Designing a minibinder against a Marinobacter GGDEF domain-containing protein

How can a small protein cover an oily surface that is bordered by charges? This site on a GGDEF domain-containing protein from Marinobacter combines nonpolar side chains on beta strands with acidic and basic neighbors. Burying nonpolar groups generally helps association, while burying a charge without a partner carries a cost.

Target sequence: MSVIAIDFDHFKAVNDTHGHNVGDPVLVEVASVFRQFSRDRDLVARFGGEEFVILLPGADLAEAFGCAERIRNAVEAMIIDGGDGLAVQVTVSVGVAEVNPLLESVEGAVKRADRSLYEAKAGGRNRVCGYDVPAGKALPT

Starting binder, 64 residues: RRAELLLSVERLRRLGPEGRELFREAARQLVRYYQANAKSEEERELYADMGREFEELFREAERQ

Folding the sequences together gives this model.
């Protein structure tokens, strides 16, 4: 099982610039991409205003990373109709972690995915982290 | 504002009893993590609603 944590890049700026009448449809349109590019048995859930999590039963880290990259690329390519001729583009930052059921809980893997999401944001946003997290892993459960 | 669940009863049934139980427990732990880190009462209620929606889906998958 793997966890994908997704956050919108600069989404506050979309709401500040265009209002919630534009930002809310943007969230809906992009969330449909998360569903479209998820596997049939994946769980897609929204947490907070603009954070999403995907649980991927039976997926290893490489499979989850591939899914996350497909999602990131699809979102980057979207042009979302904001009304009145307004075209909105957004990106996402993504953190990925594989659950090791012998060593940790799902909560531990979610924490690692959140940490990798932070690294993706710190690294310049619009990217996926977690596959190449620094060596010398002694991450807690 | 709306929790979005994308999981079908049909897909849950295809996991088999052991697979469903593992996934159900993973979903509970996911909700617990976000409830514990919620920044407002509104977020806590959203996550509680999500937890109930997960449990209803798993329960329905067991019936058929």
């Amino acid at each position: 099982m793997s966890v994908i944590a997704i956050d919108f890049d600069h989404f506050k700026a979309v709401n500040d610039t265009h209002g919630h009448n534009v930002g809310d449809p943007v969230l809906v349109e992009v969330a449909s991409v998360f569903r479209q590019f998820s596997r049939d048995r994946d769980l897609v859930a929204r947490f907070g205003g603009e954070e999403f999590v995907i649980l991927l039963p039976g997926a290893d880290l490489a499979e989850a990373f591939g899914c996350a990259e497909r999602i990131r690329n699809a979102v980057e390519a979207m042009i979302i109709d904001g009304g009145d001729g307004l075209a909105v583009q957004v990106t996402v930052s993504v953190g990925v972690a594989e659950v090791n059921p012998l060593l940790e809980s799902v909560e531990g893997a979610v924490k690692r995915a959140d940490r990798s999401l932070y690294e993706a944001k710190a690294g310049g946003r619009n990217r996926v982290c977690g596959y190449d997290v620094p060596a010398g892993k002694a991450l807690p459960t | 504002r709306r929790a979005e669940l994308l999981l079908s009863v049909e897909r849950l049934r295809r996991l088999g009893p052991e697979g469903r139980e593992l996934f159900r427990e993973a979903a509970r732990q996911l909700v617990r993590y976000y409830q514990a880190n919620a920044k407002s009462e509104e977020e806590r209620e959203l996550y509680a609603d999500m937890g109930r929606e997960f449990e209803e889906l798993f329960r329905e998958a067991e019936r058929q």

Every structure and every change in binding described here comes from computation, with no measurement to confirm it.

In the starting model, binder helix 1 lies by the target's D40 and R41. Helix 2 crosses the target's L43, F47, V53 and L55 and reaches V110, while helix 3 also meets target F47. Substitutions are always in the binder. Each trial is built on and compared with the reference, the best design so far.

Q: Trial 1 makes the substitution R11L in helix 1. What happens?

A: Predicted affinity is about the same, and the starting design remains the reference. R11 forms a salt bridge with target D40, which leucine cannot do. That suggests the bridge is dispensable, although the variant's placement is too uncertain to show what leucine does instead.

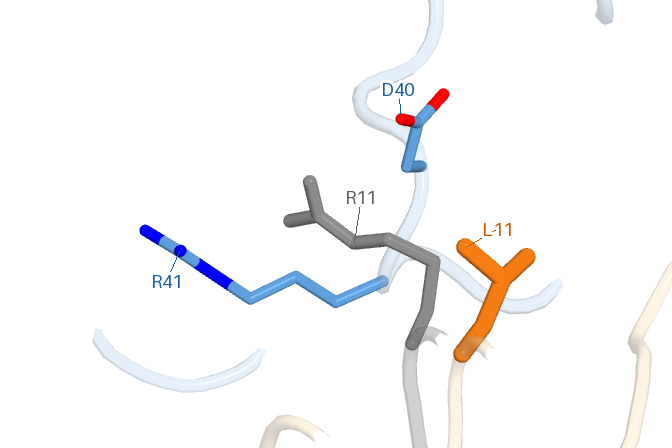
R11L is shown with the old side chain in gray, the new one in orange, and target D40 and R41 in blue. Throughout, dashed lines are the polar contacts of just the one model drawn; the text goes by what most predictions agree on, which may be fewer bonds.

Q: Trial 2 pairs L22E with A26L in helix 2. How does the design fare?

A: The predicted gain is large, and both substitutions enter the reference. Position 22 has no stable target contact before or after. A26 touches target M1 and V106, while the larger leucine rests against M1. Elsewhere, binder R1, R2 and E4 gain backbone hydrogen bonds to target R46 and G48, though binder F23 and Q29 lose some contacts. The new backbone pairing may explain the gain, but neither substitution can be credited alone.

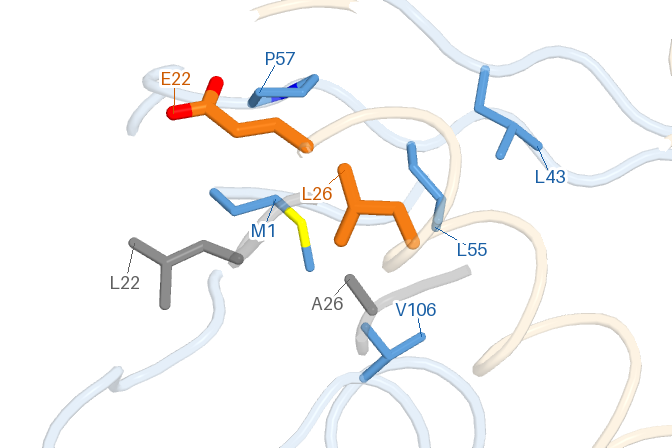
A26L and L22E are shown with target M1, L43, L55, P57 and V106.

Q: What does L30Y, in helix 2, do in trial 3?

A: Predicted affinity is far lower. L30 sits against target F47, V53 and L55, a wholly nonpolar patch. The variant cannot be placed reliably, but tyrosine's bulk and polar hydroxyl plausibly fit this patch poorly.

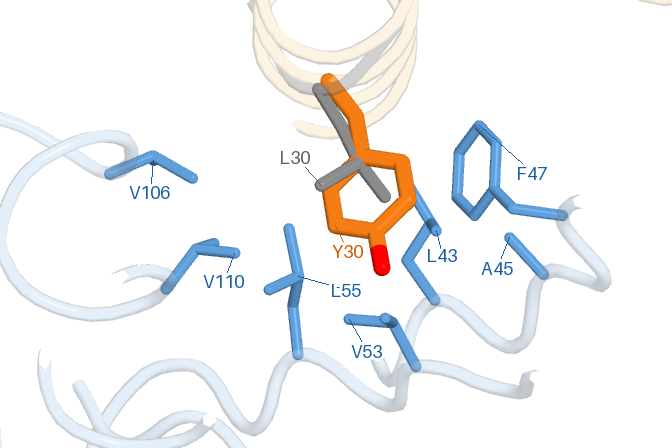
L30Y is overlaid on the reference pose among target residues including F47, V53 and L55.

Q: Trial 4 changes helix 3 with Y47R and M50Q. What follows?

A: The pair is computed to be strongly unfavorable. Old and new side chains alike touch target F47, and arginine adds a hydrogen bond to its backbone and a salt bridge to target E51. However, binder R1, R2 and E4 lose their backbone bonds. The new contacts apparently cannot make up for that loss, or for putting more polar groups against an aromatic ring.

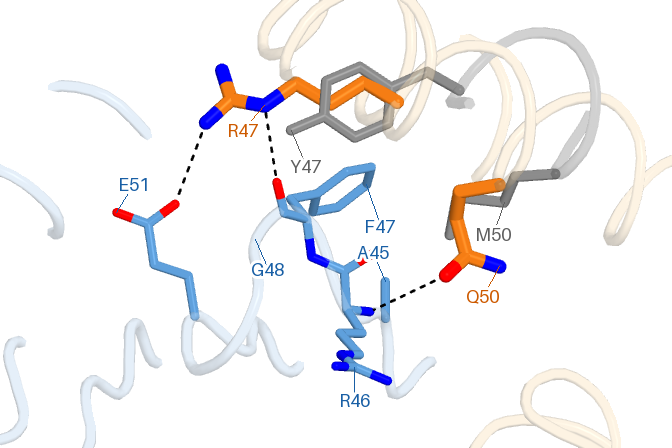
Y47R and M50Q appear with target A45, R46, F47, G48 and E51.

Q: Trial 5 makes Y33L in helix 2. Which way does the prediction move?

A: Predicted affinity is higher, and L33 joins the reference. Tyrosine lies against target E107, V110 and K111, and leucine keeps E107 and V110. A compact nonpolar side chain may suit this target helix better, but contacts are only lost here and elsewhere, so they do not explain the gain.

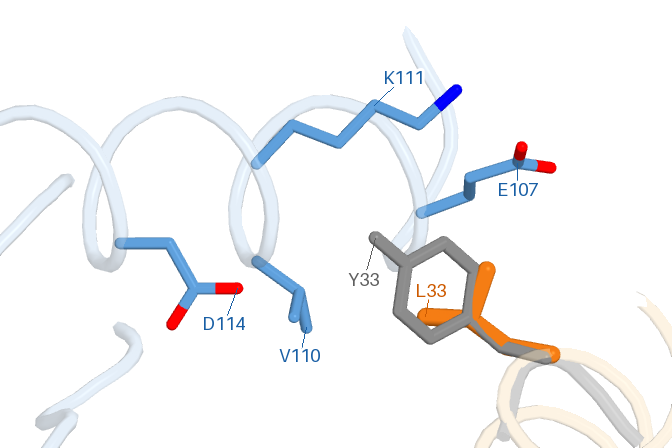
Y33L is shown beside target E107, V110, K111 and D114.

Q: What about the next position, with Y34W in trial 6?

A: It brings a large predicted loss. Y34 touches target F47 and hydrogen bonds to target E51. No dependable arrangement emerges for tryptophan, which is larger, lacks the hydroxyl and probably cannot reproduce that geometry.

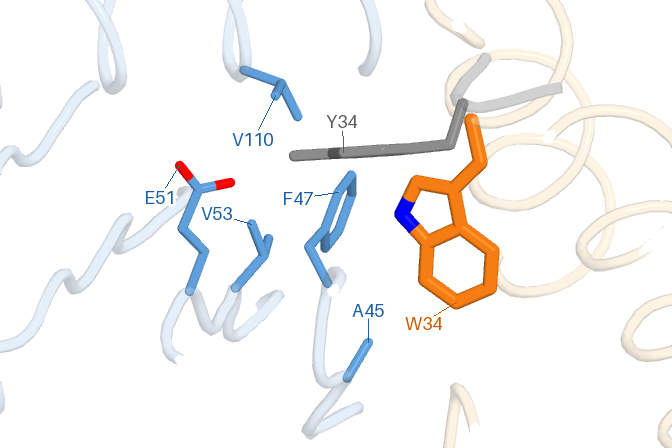
Y34W is shown with target A45, F47, E51, V53 and V110.

Q: Trial 7 returns to helix 1 with R14A. What is the result?

A: Predicted affinity is much lower. R14 lies against target D40 and forms a salt bridge with it. Alanine has neither the reach nor the charge, and the variant's position is unresolved. Compared with trial 1, this suggests that two arginines meeting the same aspartate can differ greatly in value.

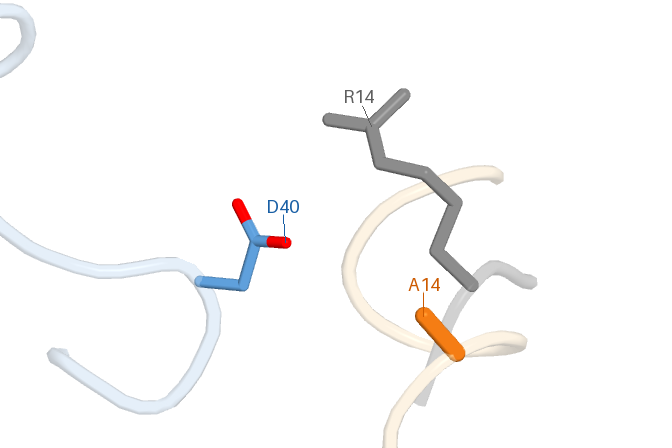
R14A is shown beside target D40.

Q: Trial 8 combines L5F in the N-terminal strand, R11L in helix 1 and F58Y in helix 3. What is their joint effect?

A: The combination is computed to be favorable, and all three are carried forward. F5 covers target L43 and A45 as leucine does, but with a broader surface. L11 gives up arginine's bonds to target S38, R39 and D40 and only grazes R35 and D40. Position 58 makes no lasting target contact in either form. This trial alone cannot divide the credit.

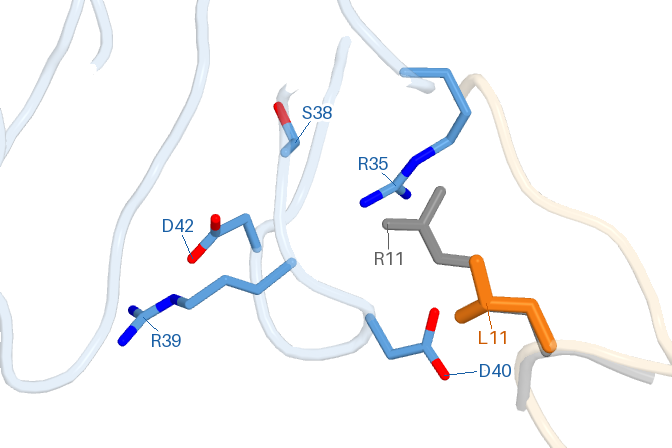
R11L appears with target R35, S38, R39, D40 and D42.

Q: How do E4L in the strand and R14H in helix 1 fare in trial 9?

A: Together they give a large predicted loss, with no trustworthy pose. In the reference, E4 pairs with target R46 backbone to backbone, and R14 bridges to target D40. A shorter, mostly neutral histidine probably weakens the bridge, in line with R14A. Leucine could in principle keep the backbone bond, so its share is unknown.

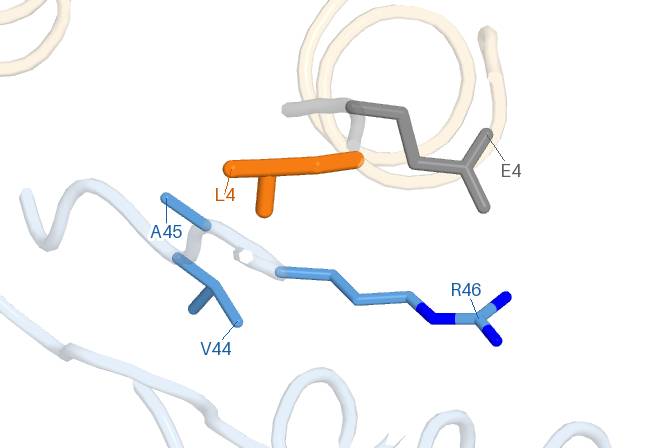
E4L is overlaid on the reference pose beside target V44, A45 and R46.

Q: Trial 10 makes F23K in helix 2 and L57I in helix 3. What should we expect?

A: Predicted affinity is far lower, and the new contacts cannot be assigned. F23 rests against target R41, D42 and L43, whereas L57 has no regular target partner. Putting a charge in place of a ring beside target L43 is the likelier cause, though isoleucine could also disturb the binder's own helix.

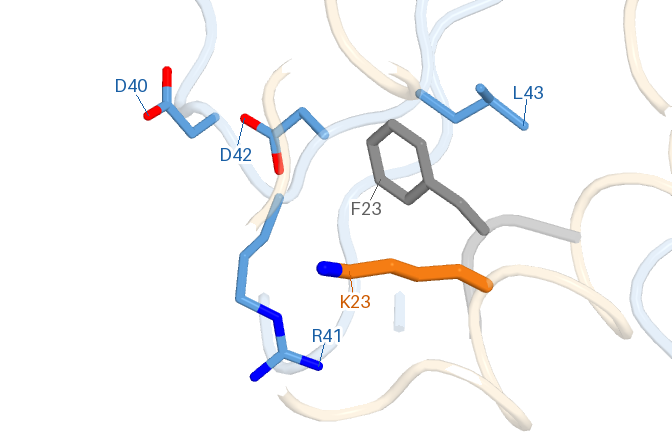
F23K is overlaid on the reference pose with target D40, R41, D42 and L43.

Q: What comes of L15I in helix 1 together with Y47R in trial 11?

A: This is computed to be very unfavorable. L15 contacts target D40 and R41, and Y47 covers target F47. The variant has no reliable placement. Isoleucine branches closer to the backbone and arginine replaces a ring with a charge, so either could be responsible.

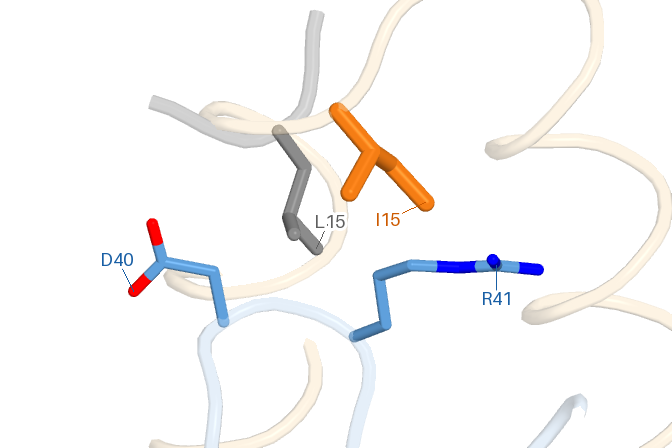
L15I is shown with target D40 and R41.

Q: Trial 12 makes Y47D alone. What does it do?

A: The predicted loss is large. Aspartate is short and charged, and presumably cannot cover target F47 as tyrosine does. The modelled complex is too uncertain to show this directly.

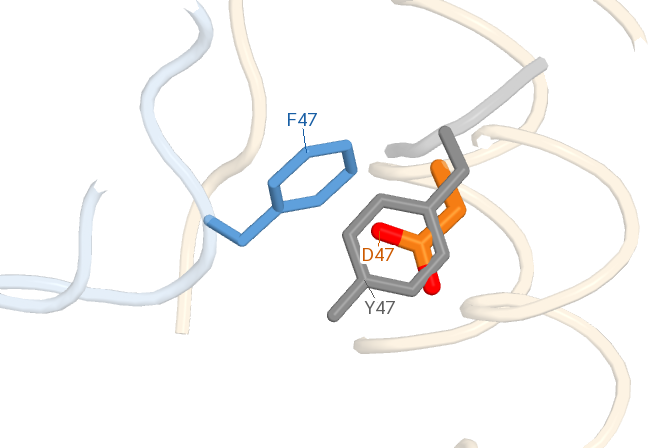
Y47D is shown beside target F47.

Q: Trial 13 joins R14N to A27L in helix 2. How do they compare with the reference?

A: Predicted affinity is much lower, and the binding geometry is unclear. Neutral asparagine cannot keep R14's salt bridge to target D40. A27 only brushes target L43, so leucine might fill a gap or crowd it. Given R14A, the missing charge could account for the result by itself.

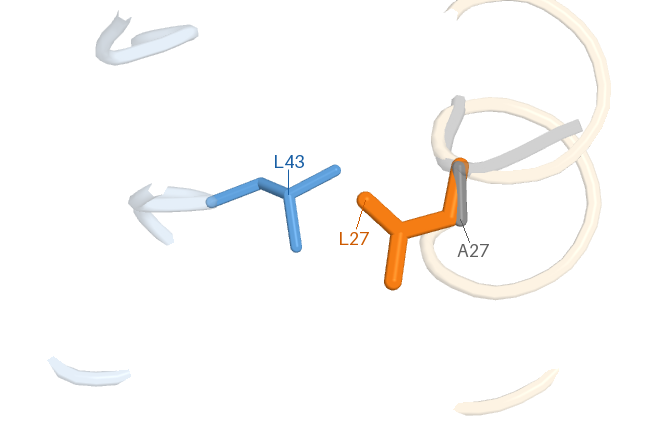
A27L is overlaid on the reference pose beside target L43.

Q: What is the effect of L15M in trial 14?

A: It is computed to be unfavorable. Leucine sits against target D40 and R41, while methionine scarcely reaches D40, and contacts elsewhere shift in both directions. Leucine's shape seems better suited to the carbon portions of this charged loop.

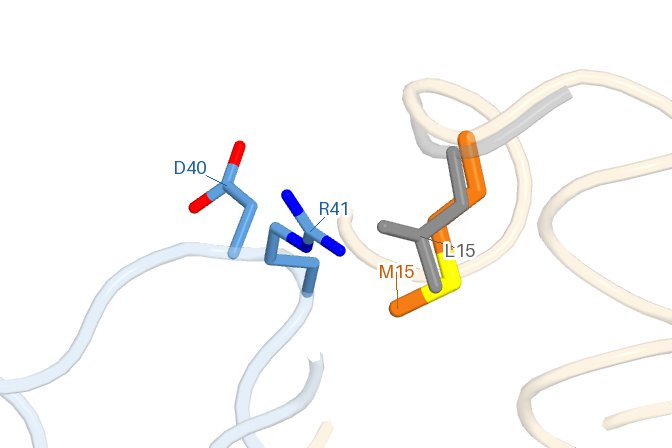
L15M appears with target D40 and R41.

Q: Trial 15 puts F23K, L33Y and Y34F into helix 2. What happens?

A: A large predicted loss follows, without a settled pose. Lysine removes the ring beside target L43, L33Y reverses the trial 5 substitution beside target V110, and phenylalanine lacks the hydroxyl that bonds to target E51. Each is a plausible cost, but they cannot be separated.

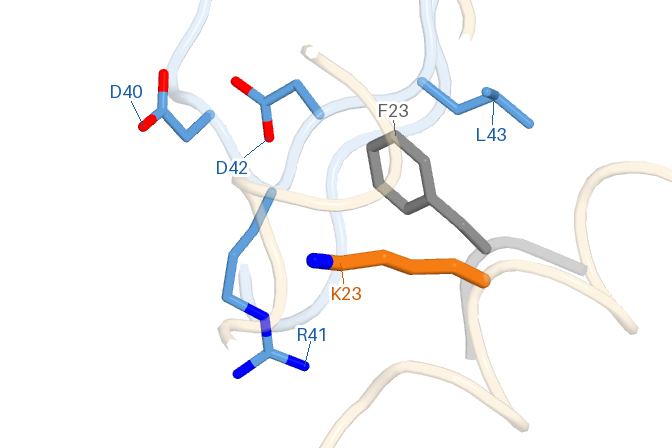
F23K is superimposed on the reference pose near target D40, R41, D42 and L43.

Q: And L26V, A27V and Y34F, in the same helix, in trial 16?

A: Predicted affinity is far lower. In the reference, L26 reaches target M1 and L55, A27 skims target L43, and Y34 bonds to target E51. The variant's contacts are uncertain. Valine is shorter than leucine and less suited to a helix than either original residue, which may add to the effect of losing the hydroxyl.

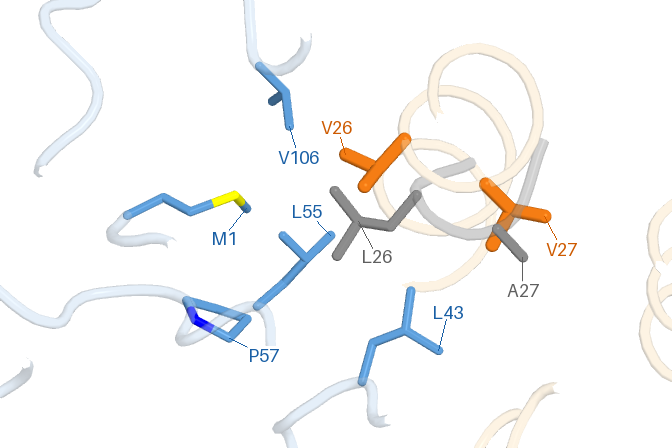
L26V and A27V are shown with target M1, L43, L55, P57 and V106.

Q: Trial 17 combines A27S and M50N. Where does that leave the design?

A: The pair is computed to be strongly unfavorable and yields no clear placement. M50 lies on target A45 and F47, and A27 is near target L43. Both substitutions bring polar groups toward nonpolar surface, where they would probably shed water without finding a partner.

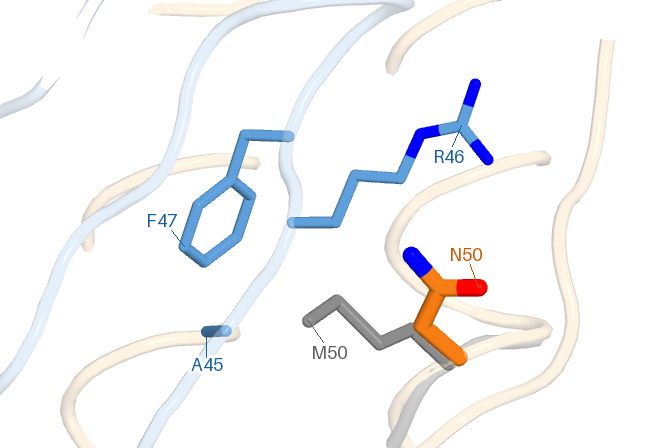
M50N is overlaid on the reference pose with target A45, R46 and F47.

Q: How does Y47M fare in trial 18?

A: Predicted affinity is lower, though the drop is smaller than with aspartate. Methionine keeps tyrosine's contact with target F47, while binder Y34 loses its packing against target E51. Across the variants at binder position 47, nonpolar surface appears useful, with the aromatic ring the best of those tried.

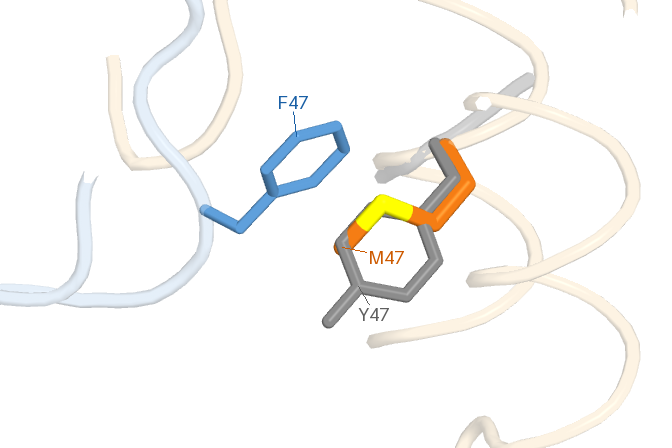
Y47M is shown beside target F47.

Q: Trial 19 makes F5L in the strand. What is the outcome?

A: The predicted loss is large. Both side chains touch target L43 and A45, but with leucine, binder E22, F23 and Y34 lose packing against target P57, D42 and E51, respectively. The ring may help seat the whole binder. This reversal isolates one substitution from trial 8 and supports F5 as a source of that predicted gain.

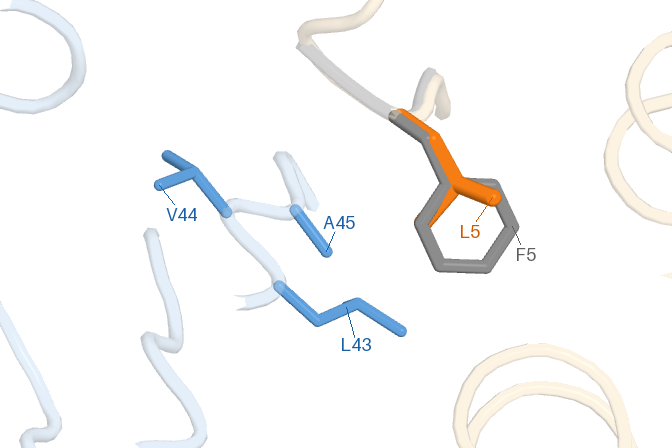
F5L is shown with target L43, V44 and A45.

The best design overall comes from trial 8. It carries L5F, R11L, L22E, A26L, Y33L and F58Y, its interface is modelled with confidence, and its predicted affinity is far higher than that of the start.

Final sequence: RRAEFLLSVELLRRLGPEGREEFRELARQLVRLYQANAKSEEERELYADMGREFEELYREAERQ

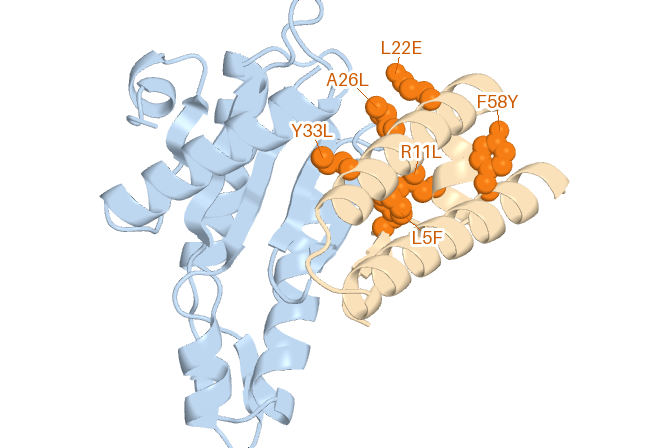
The final complex shows the target in pale blue and the binder in pale orange, with side chains that differ from the start as orange spheres.

What, then, does this target want? The predictions favor a binder whose N-terminal backbone pairs with target V44, R46 and G48, with phenylalanine at binder position 5 over target L43 and A45. They favor nonpolar cover for the target's strands from binder F23, L26, L30, Y47 and M50, and leucine over tyrosine at position 33. Single substitutions support the choices at 5, 30, 33 and 47, while the evidence for 23, 26 and 50 comes only from combinations.

At the charged border, the predictions favor binder R14 paired with target D40, binder L15 against the same loop, and binder Y34 bonded to target E51. They disfavor the bulkier replacements tried at 30 and 34, removal of the charge at 14, and charged or amide side chains over target F47, even in a variant that gains a salt bridge.